# Reading a nanobody interface on a DUF2283 domain, one mutation at a time

A glutamate on one strand of the target is touched by three residues of the nanobody at once: an arginine, a tyrosine and a valine. Other acids lie nearby, with greasy patches between them, so a binder here must satisfy both charge and oil.

The target is a DUF2283 domain-containing protein from the Asgard group. The binder is a nanobody, numbered sequentially along the chain shown.

Target sequence: MNISYDRVADALYIKFSNENIAESDEISDGIILDYNKDGKIIGIEILNYSKRNIDLNKLIMLHEEEIVAEVAVCR

Starting nanobody, the first baseline: QVQLQESGGGLVQAGGSLRLSCAASGQTDSINSMGWFRQAPGKEREFVALIRRVGGTTYYADSVQGRFTISRDNAETTVYLQMNSLKPEDTAVYYCAANTRPVSTNPDDADYWGQGTQVTVSS

Predicted complex (target, then binder):
């Protein structure tokens, strides 16, 4: 897992795989999931990151599946 | 290998408009974003605008927000930068960039560069 922050775009990117992005889906305002050709989530982009109360220390302690569930809330 | 070809630069008076184009060719499958950077004399190359290939989300530097618009053709191989309300401060060489990352505003992270096109805005 690789996490990077782009200060100018105010975008956090969580990368799970080096595979090519085949599909993307904005599941809520500013939260984008990136998928490989098999439909597996391989990356997450979080826009307006500085304005969100996301605890990065908590996220880095989670397993990949838990991070996806935490961000890709479907309630 | 990806080749980028810019066009559309020139001389324009302040308040005017220009439209830049960048055509990508070659092995474009790995490209996840394309965009524009600019470099004025004596300054570092700076981010202007970016568009994600998948989903089409756009990003702008604060200095151009509301004046510049990035777009692309349906084949996703050509990007455009519509520059309106141009100011002398916009004078620079504009570079097209293509990235394997979906978001990259750092010029050190761009994977492919065009040769640049001069934009000069006179007062």
């Amino acid at each position: 897992m690789n996490i990077s922050y782009d200060r100018v775009a105010d975008a956090l990117y969580i990368k799970f795989s080096n595979e090519n992005i085949a599909e993307s889906d904005e599941i809520s305002d500013g939260i984008i999931l990136d998928y490989n050709k098999d439909g597996k989530i391989i990356g997450i982009e979080i826009l307006n990151y500085s304005k969100r109360n996301i605890d990065l220390n908590k996220l880095i302690m989670l397993h990949e599946e838990e991070i996806v569930a935490e961000v890709a809330v479907c309630r | 290998q990806v080749q980028l070809q810019e066009s559309g630069g020139g001389l324009v008076q302040a308040g005017g408009s220009l439209r830049l184009s960048c055509a990508a060719s070659g092995q474009t499958d790995s490209i996840n974003s394309m965009g524009w950077f600019r470099q004025a004399p004596g300054k570092e190359r700076e981010f202007v605008a970016l568009i994600r290939r998948v989903g089409g989300t756009t990003y702008y530097a604060d200095s151009v927000q509301g004046r510049f618009t990035i777009s692309r053709d349906n084949a996703e191989t050509t990007v455009y930068l519509q520059m309106n309300s141009l100011k002398p401060e916009d004078t620079a060489v504009y570079y097209c960039a293509a990235n394997t990352r979906p978001v990259s505003t750092n010029p050190d992270d761009a994977d492919y560069w065009g040769q640049g096109t001069q934009v000069t805005v006179s007062s």

The glutamate is Glu45 of the target. In the starting model, binder Arg52 pairs with target Glu45 and Asp34, while binder Thr105 holds target Asp6. The structures and outcomes here all come from computation; nobody has measured them.

Each trial changes the current baseline, and a mutation is carried forward only when the baseline moves.

## Trial 1: p.Asn106Ile

Asn106 sits in CDR3, the longest binding loop. What happens when this polar side chain becomes a greasy, branched one?

Result: the modelled interface deteriorates, and the baseline stays as it was. Asn106 only grazes target Asp6, and Ile106 has no placement the model trusts. An oily side chain probably suits the neighborhood of a charged aspartate less well, though so slight a starting contact explains little.

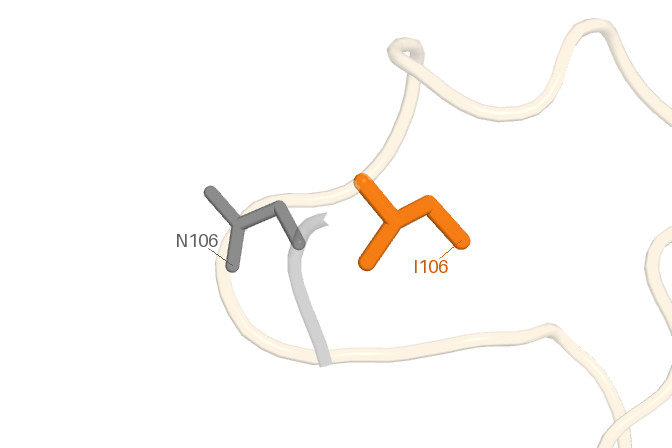
p.Asn106Ile laid onto the earlier pose, with the old side chain gray and the new one orange; no target residue, which would be blue, is close enough to be drawn. These views use one predicted model apiece and draw its polar contacts as dashes; the description keeps to bonds found in a majority of the models.

## Trial 2: p.Val103Pro/p.Thr105Arg

Two CDR3 residues change together: Val103 becomes a stiff proline, and the small, polar Thr105 becomes a long, positively charged arginine. Does the loop tolerate both?

Result: the modelled interface holds about level, so the baseline is kept. Val103 had packed against target Asp6 and Glu45. Thr105 had made two hydrogen bonds to Asp6, one through its backbone and one through its side chain, while also touching Val8. Neither replacement is placed with confidence, so the contacts cannot explain why the outcome is level.

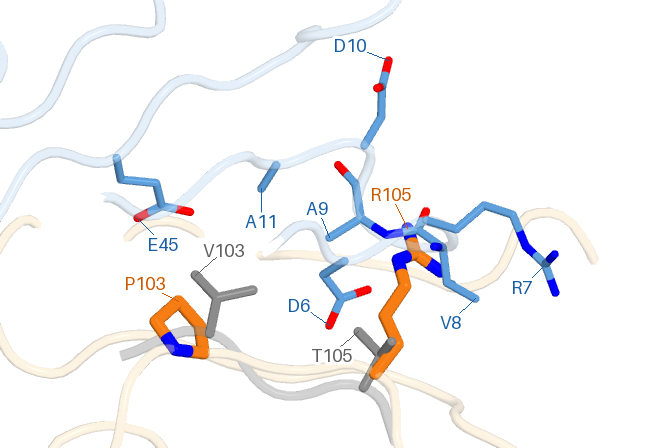
p.Val103Pro/p.Thr105Arg laid onto the earlier pose, near target Asp6, Val8, Ala9 and Glu45.

## Trial 3: p.Thr57Arg

Thr57 lies in CDR2. What does a long, positive side chain do in place of this short, neutral one?

Result: the modelled interface improves, and Arg57 joins the baseline. The threonine merely brushed target Ile32 and Leu47. The arginine forms a salt bridge with target Glu26 and packs against Leu47. The likely reason is charge: a positive group now reaches an acid that the threonine left alone.

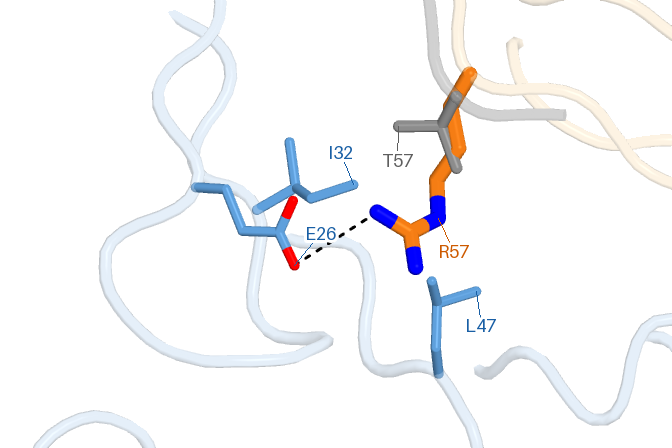
p.Thr57Arg beside target Glu26, Ile32 and Leu47.

## Trial 4: p.Tyr59Ser

Tyr59, also in CDR2, is a large aromatic residue. Can a small serine, which keeps a hydroxyl group, stand in for it?

Result: the modelled interface deteriorates sharply, and the baseline is unchanged. Tyr59 packs on target Ala9 and Leu47 and hydrogen-bonds to Glu45. Ser59 has no dependable placement. Serine is probably too small to cover the greasy surface that the ring covered.

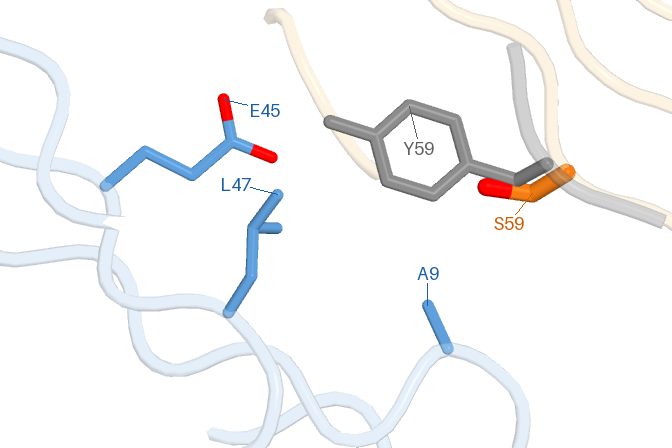
p.Tyr59Ser beside target Ala9, Glu45 and Leu47.

## Trial 5: p.Arg101Gln

Arg101 stands near the start of CDR3. How much does its positive charge matter, if glutamine keeps the polarity but not the charge?

Result: the modelled interface stays about the same, and Arg101 remains. The arginine scarcely meets target Ser4, and the glutamine keeps no lasting contact at all. With so little to lose, a level outcome is unsurprising.

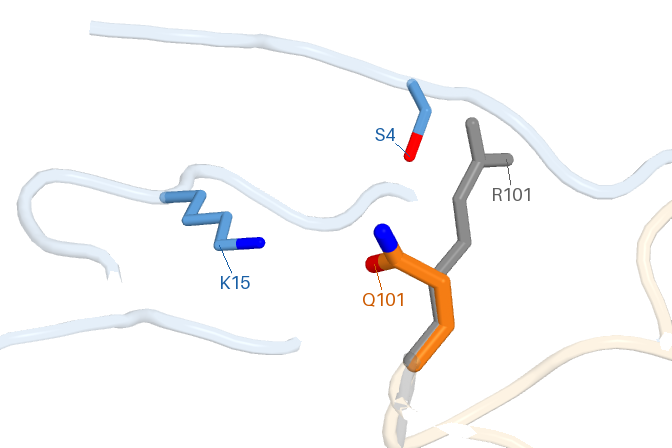
p.Arg101Gln beside target Ser4 and Lys15.

## Trial 6: p.Arg57Lys/p.Arg101Asp

Here the recently added Arg57 becomes lysine, another positive residue, while Arg101 flips from positive to negative. Does the pair shift the balance?

Result: there is no clear change in the modelled interface, and the baseline keeps both arginines. Lys57 retains the salt bridge with target Glu26 and the packing on Leu47, and adds Ile32. Asp101 gains a salt bridge with target Lys15. Lysine probably serves much as arginine does at 57 because the charge is the same, but the paired change leaves each share unknown.

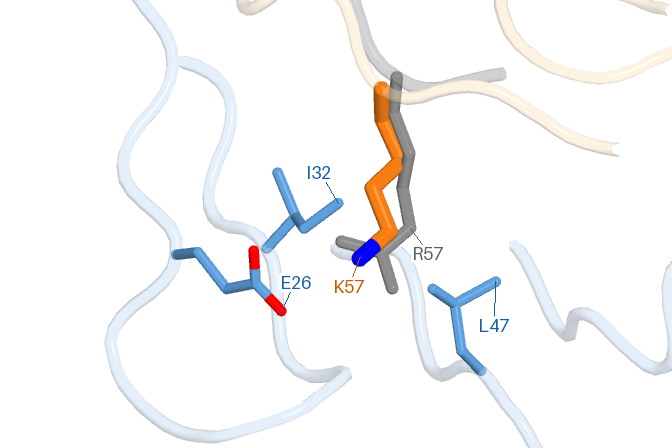
p.Arg57Lys, from the paired trial, beside target Glu26, Ile32 and Leu47.

## Trial 7: p.Ser30Arg

Ser30 is a small CDR1 residue. Could a longer arm here pick up something useful?

Result: the modelled interface comes out about even, so Ser30 stays. The serine just touches target Asn20. Arg30 hydrogen-bonds to Asn20 and to the backbone of Asn18. Elsewhere, binder Asn32 lets go of target Ile21, and Tyr59 trades its packing on Ala9 for packing on Glu45. The new polar contacts may simply be offset by the lost greasy ones.

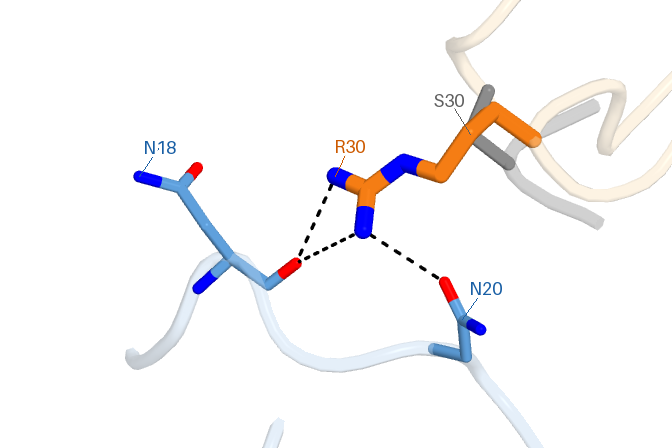
p.Ser30Arg beside target Asn18 and Asn20.

## Trial 8: p.Tyr59Asp/p.Thr105Arg

This trial puts a negative charge at 59 in CDR2 and a positive one at 105 in CDR3. Can the interface absorb both?

Result: the modelled interface deteriorates sharply, and neither mutation is kept. Tyr59 loses its packing on target Ala9 and Leu47 and its hydrogen bond to Glu45; Thr105 loses its hold on Asp6 and Val8. Neither new residue is confidently placed. An aspartate near Glu45 would probably be repelled, but the damage cannot be divided between the two.

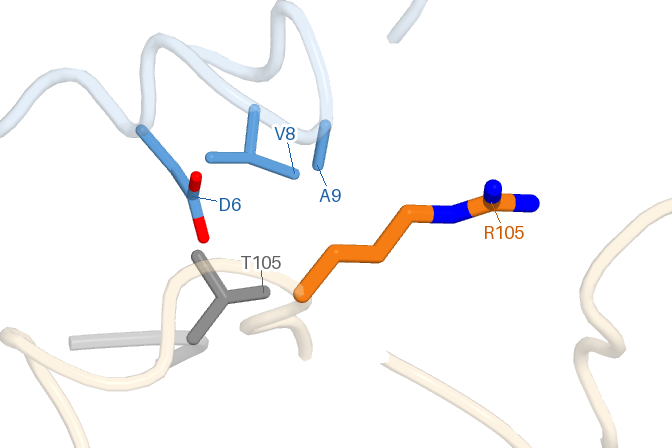
p.Thr105Arg, from the paired trial, beside target Asp6, Val8 and Ala9.

## Trial 9: p.Val54Phe

Val54 is a modest greasy residue in CDR2. Is there room for a full aromatic ring?

Result: the modelled interface improves greatly, and Phe54 enters the baseline. Valine packed on target Ile21, Glu23 and Ser24; phenylalanine packs on Ile21 and Ala22. Binder Arg52 also gains packing on target Ile32. The larger, greasier ring probably makes better use of the apolar surface around Ile21.

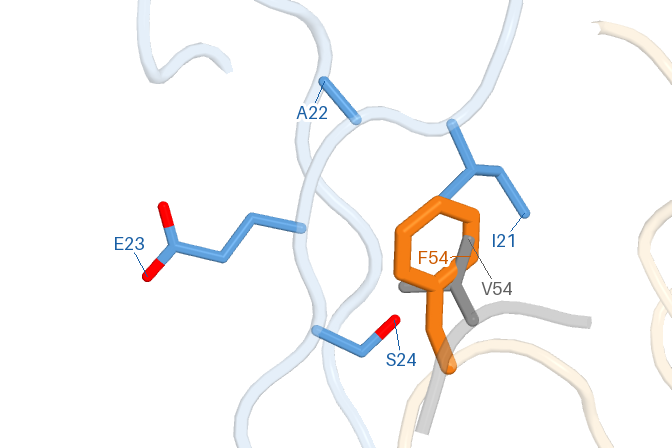
p.Val54Phe beside target Ile21, Ala22, Glu23 and Ser24.

## Trial 10: p.Arg57His/p.Val103Glu

Arg57 becomes histidine, shorter and at most weakly charged, while CDR3's Val103 becomes a negative glutamate. How does this acid-rich target respond?

Result: the modelled interface deteriorates sharply, leaving the baseline in place. In the current baseline, Arg57 forms salt bridges with target Glu26 and Asp29; His57 has neither, though it packs on Ile32 and Leu47. Glu103 still sits against target Glu45, trading Ala11 for Tyr13, and Arg101 gains a hydrogen bond to Ser4. Lost positive charge and added negative charge both probably count against the pair, in unknown proportion.

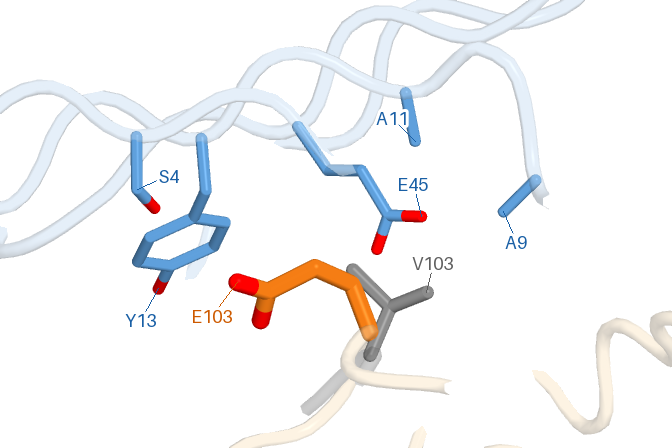
p.Val103Glu, from the paired trial, beside target Ser4, Ala11, Tyr13 and Glu45.

## Trial 11: p.Arg57Ser/p.Pro102Tyr

Arg57 now shrinks to serine, and the compact Pro102 of CDR3 grows into tyrosine. Can a new ring make up for a lost charge?

Result: a sharp deterioration of the modelled interface, and the baseline stands. Ser57 keeps no lasting contact, so the salt bridges with target Glu26 and Asp29 and the packing on Leu47 all go. Tyr102 packs on target Tyr13, just as the proline did. The missing charge at 57 is a plausible cause, but the tyrosine's effect is not isolated.

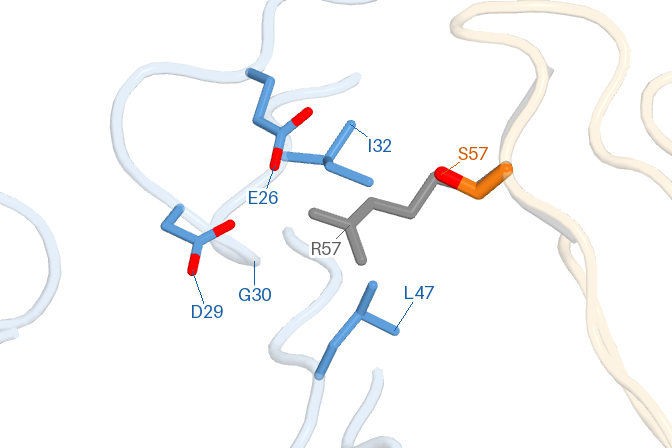
p.Arg57Ser, from the paired trial, beside target Glu26, Asp29, Ile32 and Leu47.

## Trial 12: p.Arg52His

Arg52 is the CDR2 residue that faces target Asp34 and Glu45. Will histidine do its job?

Result: the modelled interface deteriorates sharply, and Arg52 is retained. Arginine makes salt bridges with both acids, hydrogen-bonds to Ser24 and packs on Ile32. His52 just skims Glu45. Tyr59 also loses its hydrogen bond to Glu45 and its packing on Leu47, and Val103 leaves Glu45. Small gains, Phe54 on Ser24 and Pro102 on Glu45, do not compensate. Histidine is shorter and often uncharged, so it is probably a poor partner for two acids.

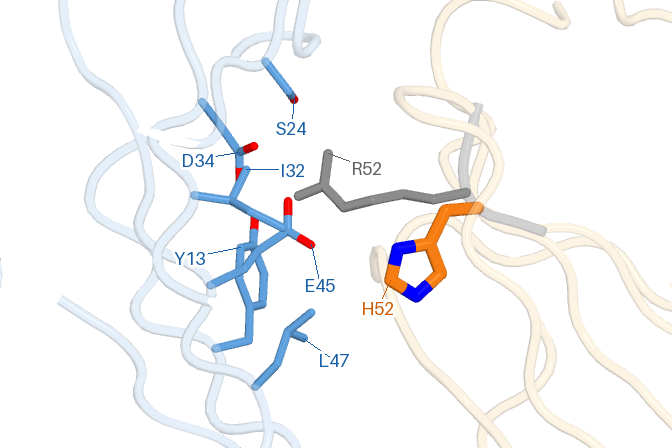
p.Arg52His beside target Ser24, Ile32, Asp34 and Glu45.

## Trial 13: p.Arg52Tyr

If histidine is one substitute at 52, what about tyrosine, a bigger ring with no positive charge?

Result: the modelled interface deteriorates, though less severely than with histidine, and the baseline holds. Tyr52 keeps no steady contact, so both salt bridges vanish. Tyr59 again loses Glu45 and Leu47, while Phe54 and Pro102 make the same small gains. Missing charge probably explains the decline; the contacts do not show why histidine fares worse.

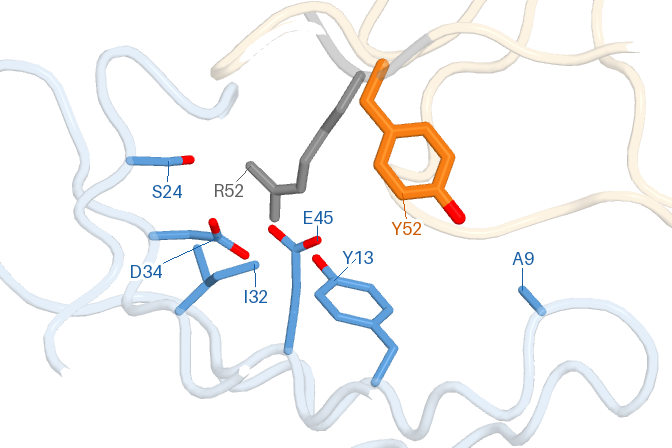
p.Arg52Tyr beside target Ser24, Ile32, Asp34 and Glu45.

## Trial 14: p.Val103Ile

Val103 becomes isoleucine, just one carbon larger and equally greasy. Does a little more bulk help CDR3?

Result: the modelled interface deteriorates, and valine stays. Ile103 keeps the packing on target Ala11 and Glu45 and even adds Asp6. The contacts therefore do not explain the decline; touching more residues is not always better.

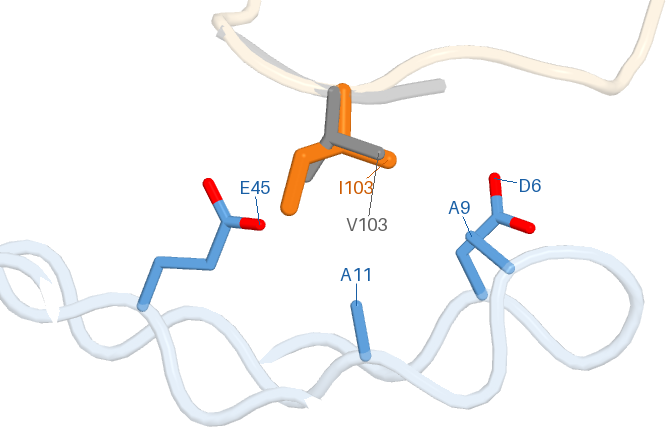
p.Val103Ile beside target Asp6, Ala11 and Glu45.

## Trial 15: p.Thr105Arg

Arginine at 105 has so far appeared only with partners. What does it do alone, on the present baseline?

Result: the modelled interface deteriorates sharply, so Thr105 remains. Arg105 gives up both hydrogen bonds to target Asp6 and the packing on Val8, taking a salt bridge with Glu45 and packing on Ala9 instead. Framework residue Phe47 also loses Val8. Arginine's size probably disturbs a spot that suits a small polar residue, a cost its new salt bridge does not repay.

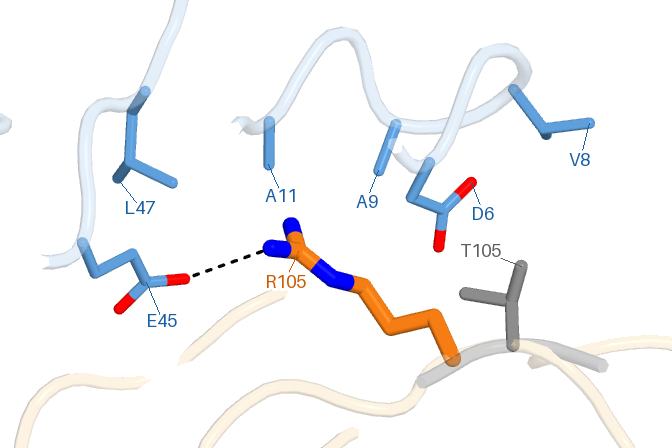
p.Thr105Arg beside target Asp6, Val8, Ala9 and Glu45.

## Trial 16: p.Asp29Val/p.Tyr59Phe

The binder's Asp29, in CDR1, becomes a greasy valine, and Tyr59 loses only its hydroxyl group. Is that hydroxyl needed?

Result: the modelled interface improves greatly, and both mutations join the baseline. Phe59 keeps the packing on target Ala9 and Leu47 but gives up the hydrogen bond to Glu45. Position 29 just grazes target Asn20 before and after. Arg52 loses its hydrogen bond to Ser24 and gains packing on Glu45. The ring seems to matter more than the hydroxyl, but credit for the gain cannot be assigned to either mutation.

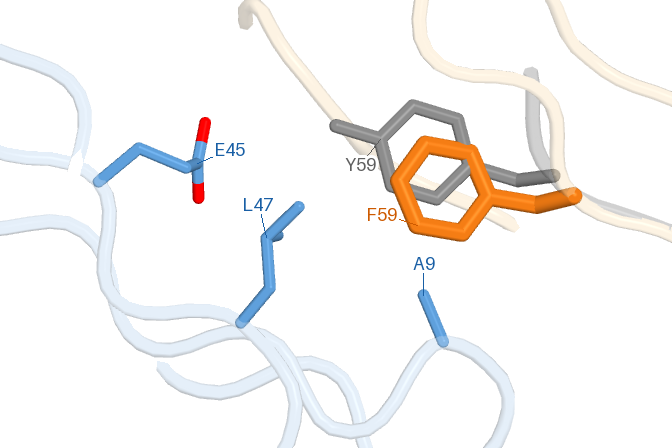
p.Tyr59Phe, from the paired trial, beside target Ala9, Glu45 and Leu47.

## Trial 17: p.Phe59Asp/p.Pro102Leu

Phe59 becomes a charged aspartate, and Pro102 becomes a flexible leucine. Does the interface survive?

Result: the modelled interface deteriorates sharply, and the baseline is unchanged. Phe59 had packed on target Ala9 and Leu47, and Pro102 on Tyr13; neither replacement is placed reliably. A negative, non-aromatic residue probably suits that greasy patch poorly, though leucine's part remains unknown.

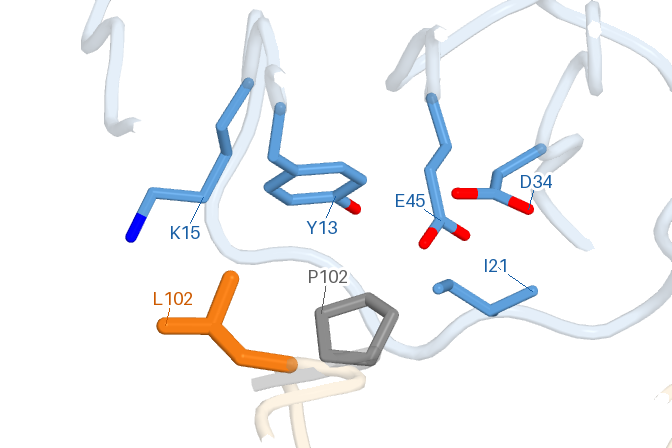
p.Pro102Leu, from the paired trial, beside target Tyr13, Ile21, Asp34 and Glu45.

## The best design and what this target wants

The best design is the baseline set in trial 16. It carries p.Asp29Val/p.Val54Phe/p.Thr57Arg/p.Tyr59Phe, and its modelled interface is far better than the starting one.

Final nanobody: QVQLQESGGGLVQAGGSLRLSCAASGQTVSINSMGWFRQAPGKEREFVALIRRFGGRTFYADSVQGRFTISRDNAETTVYLQMNSLKPEDTAVYYCAANTRPVSTNPDDADYWGQGTQVTVSS

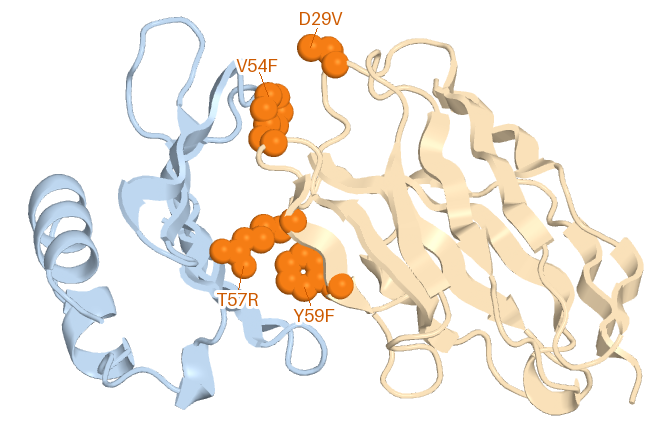
The whole final complex, with the target pale blue, the binder pale orange and the side chains that differ from the start shown as orange spheres.

The predictions favor a binder that matches charge with charge and oil with oil. Position 52 wants arginine, facing target Asp34 and Glu45; both neutral or weakly charged rings tried there did worse. Position 57 favors a positive side chain near target Glu26 and Asp29. Arginine beat threonine directly, and lysine looks comparable, though it was tried only alongside another mutation.

Position 54 favors a large aromatic over valine, against the surface around target Ile21. Position 59 also favors an aromatic, over target Ala9 and Leu47: serine did badly alone, and aspartate did badly in both of its pairings.

In CDR3, small threonine at 105 looks best for holding target Asp6. Arginine there was sharply worse alone, yet level when paired with Pro103 on the starting design, so some doubt remains. Valine at 103 is preferred to isoleucine, and Arg101 seems open to change.

What to avoid, by these predictions, is removing positive charge opposite the target's acids, placing negative charge beside its greasy patches, or counting on a new contact to repay the loss of an established one.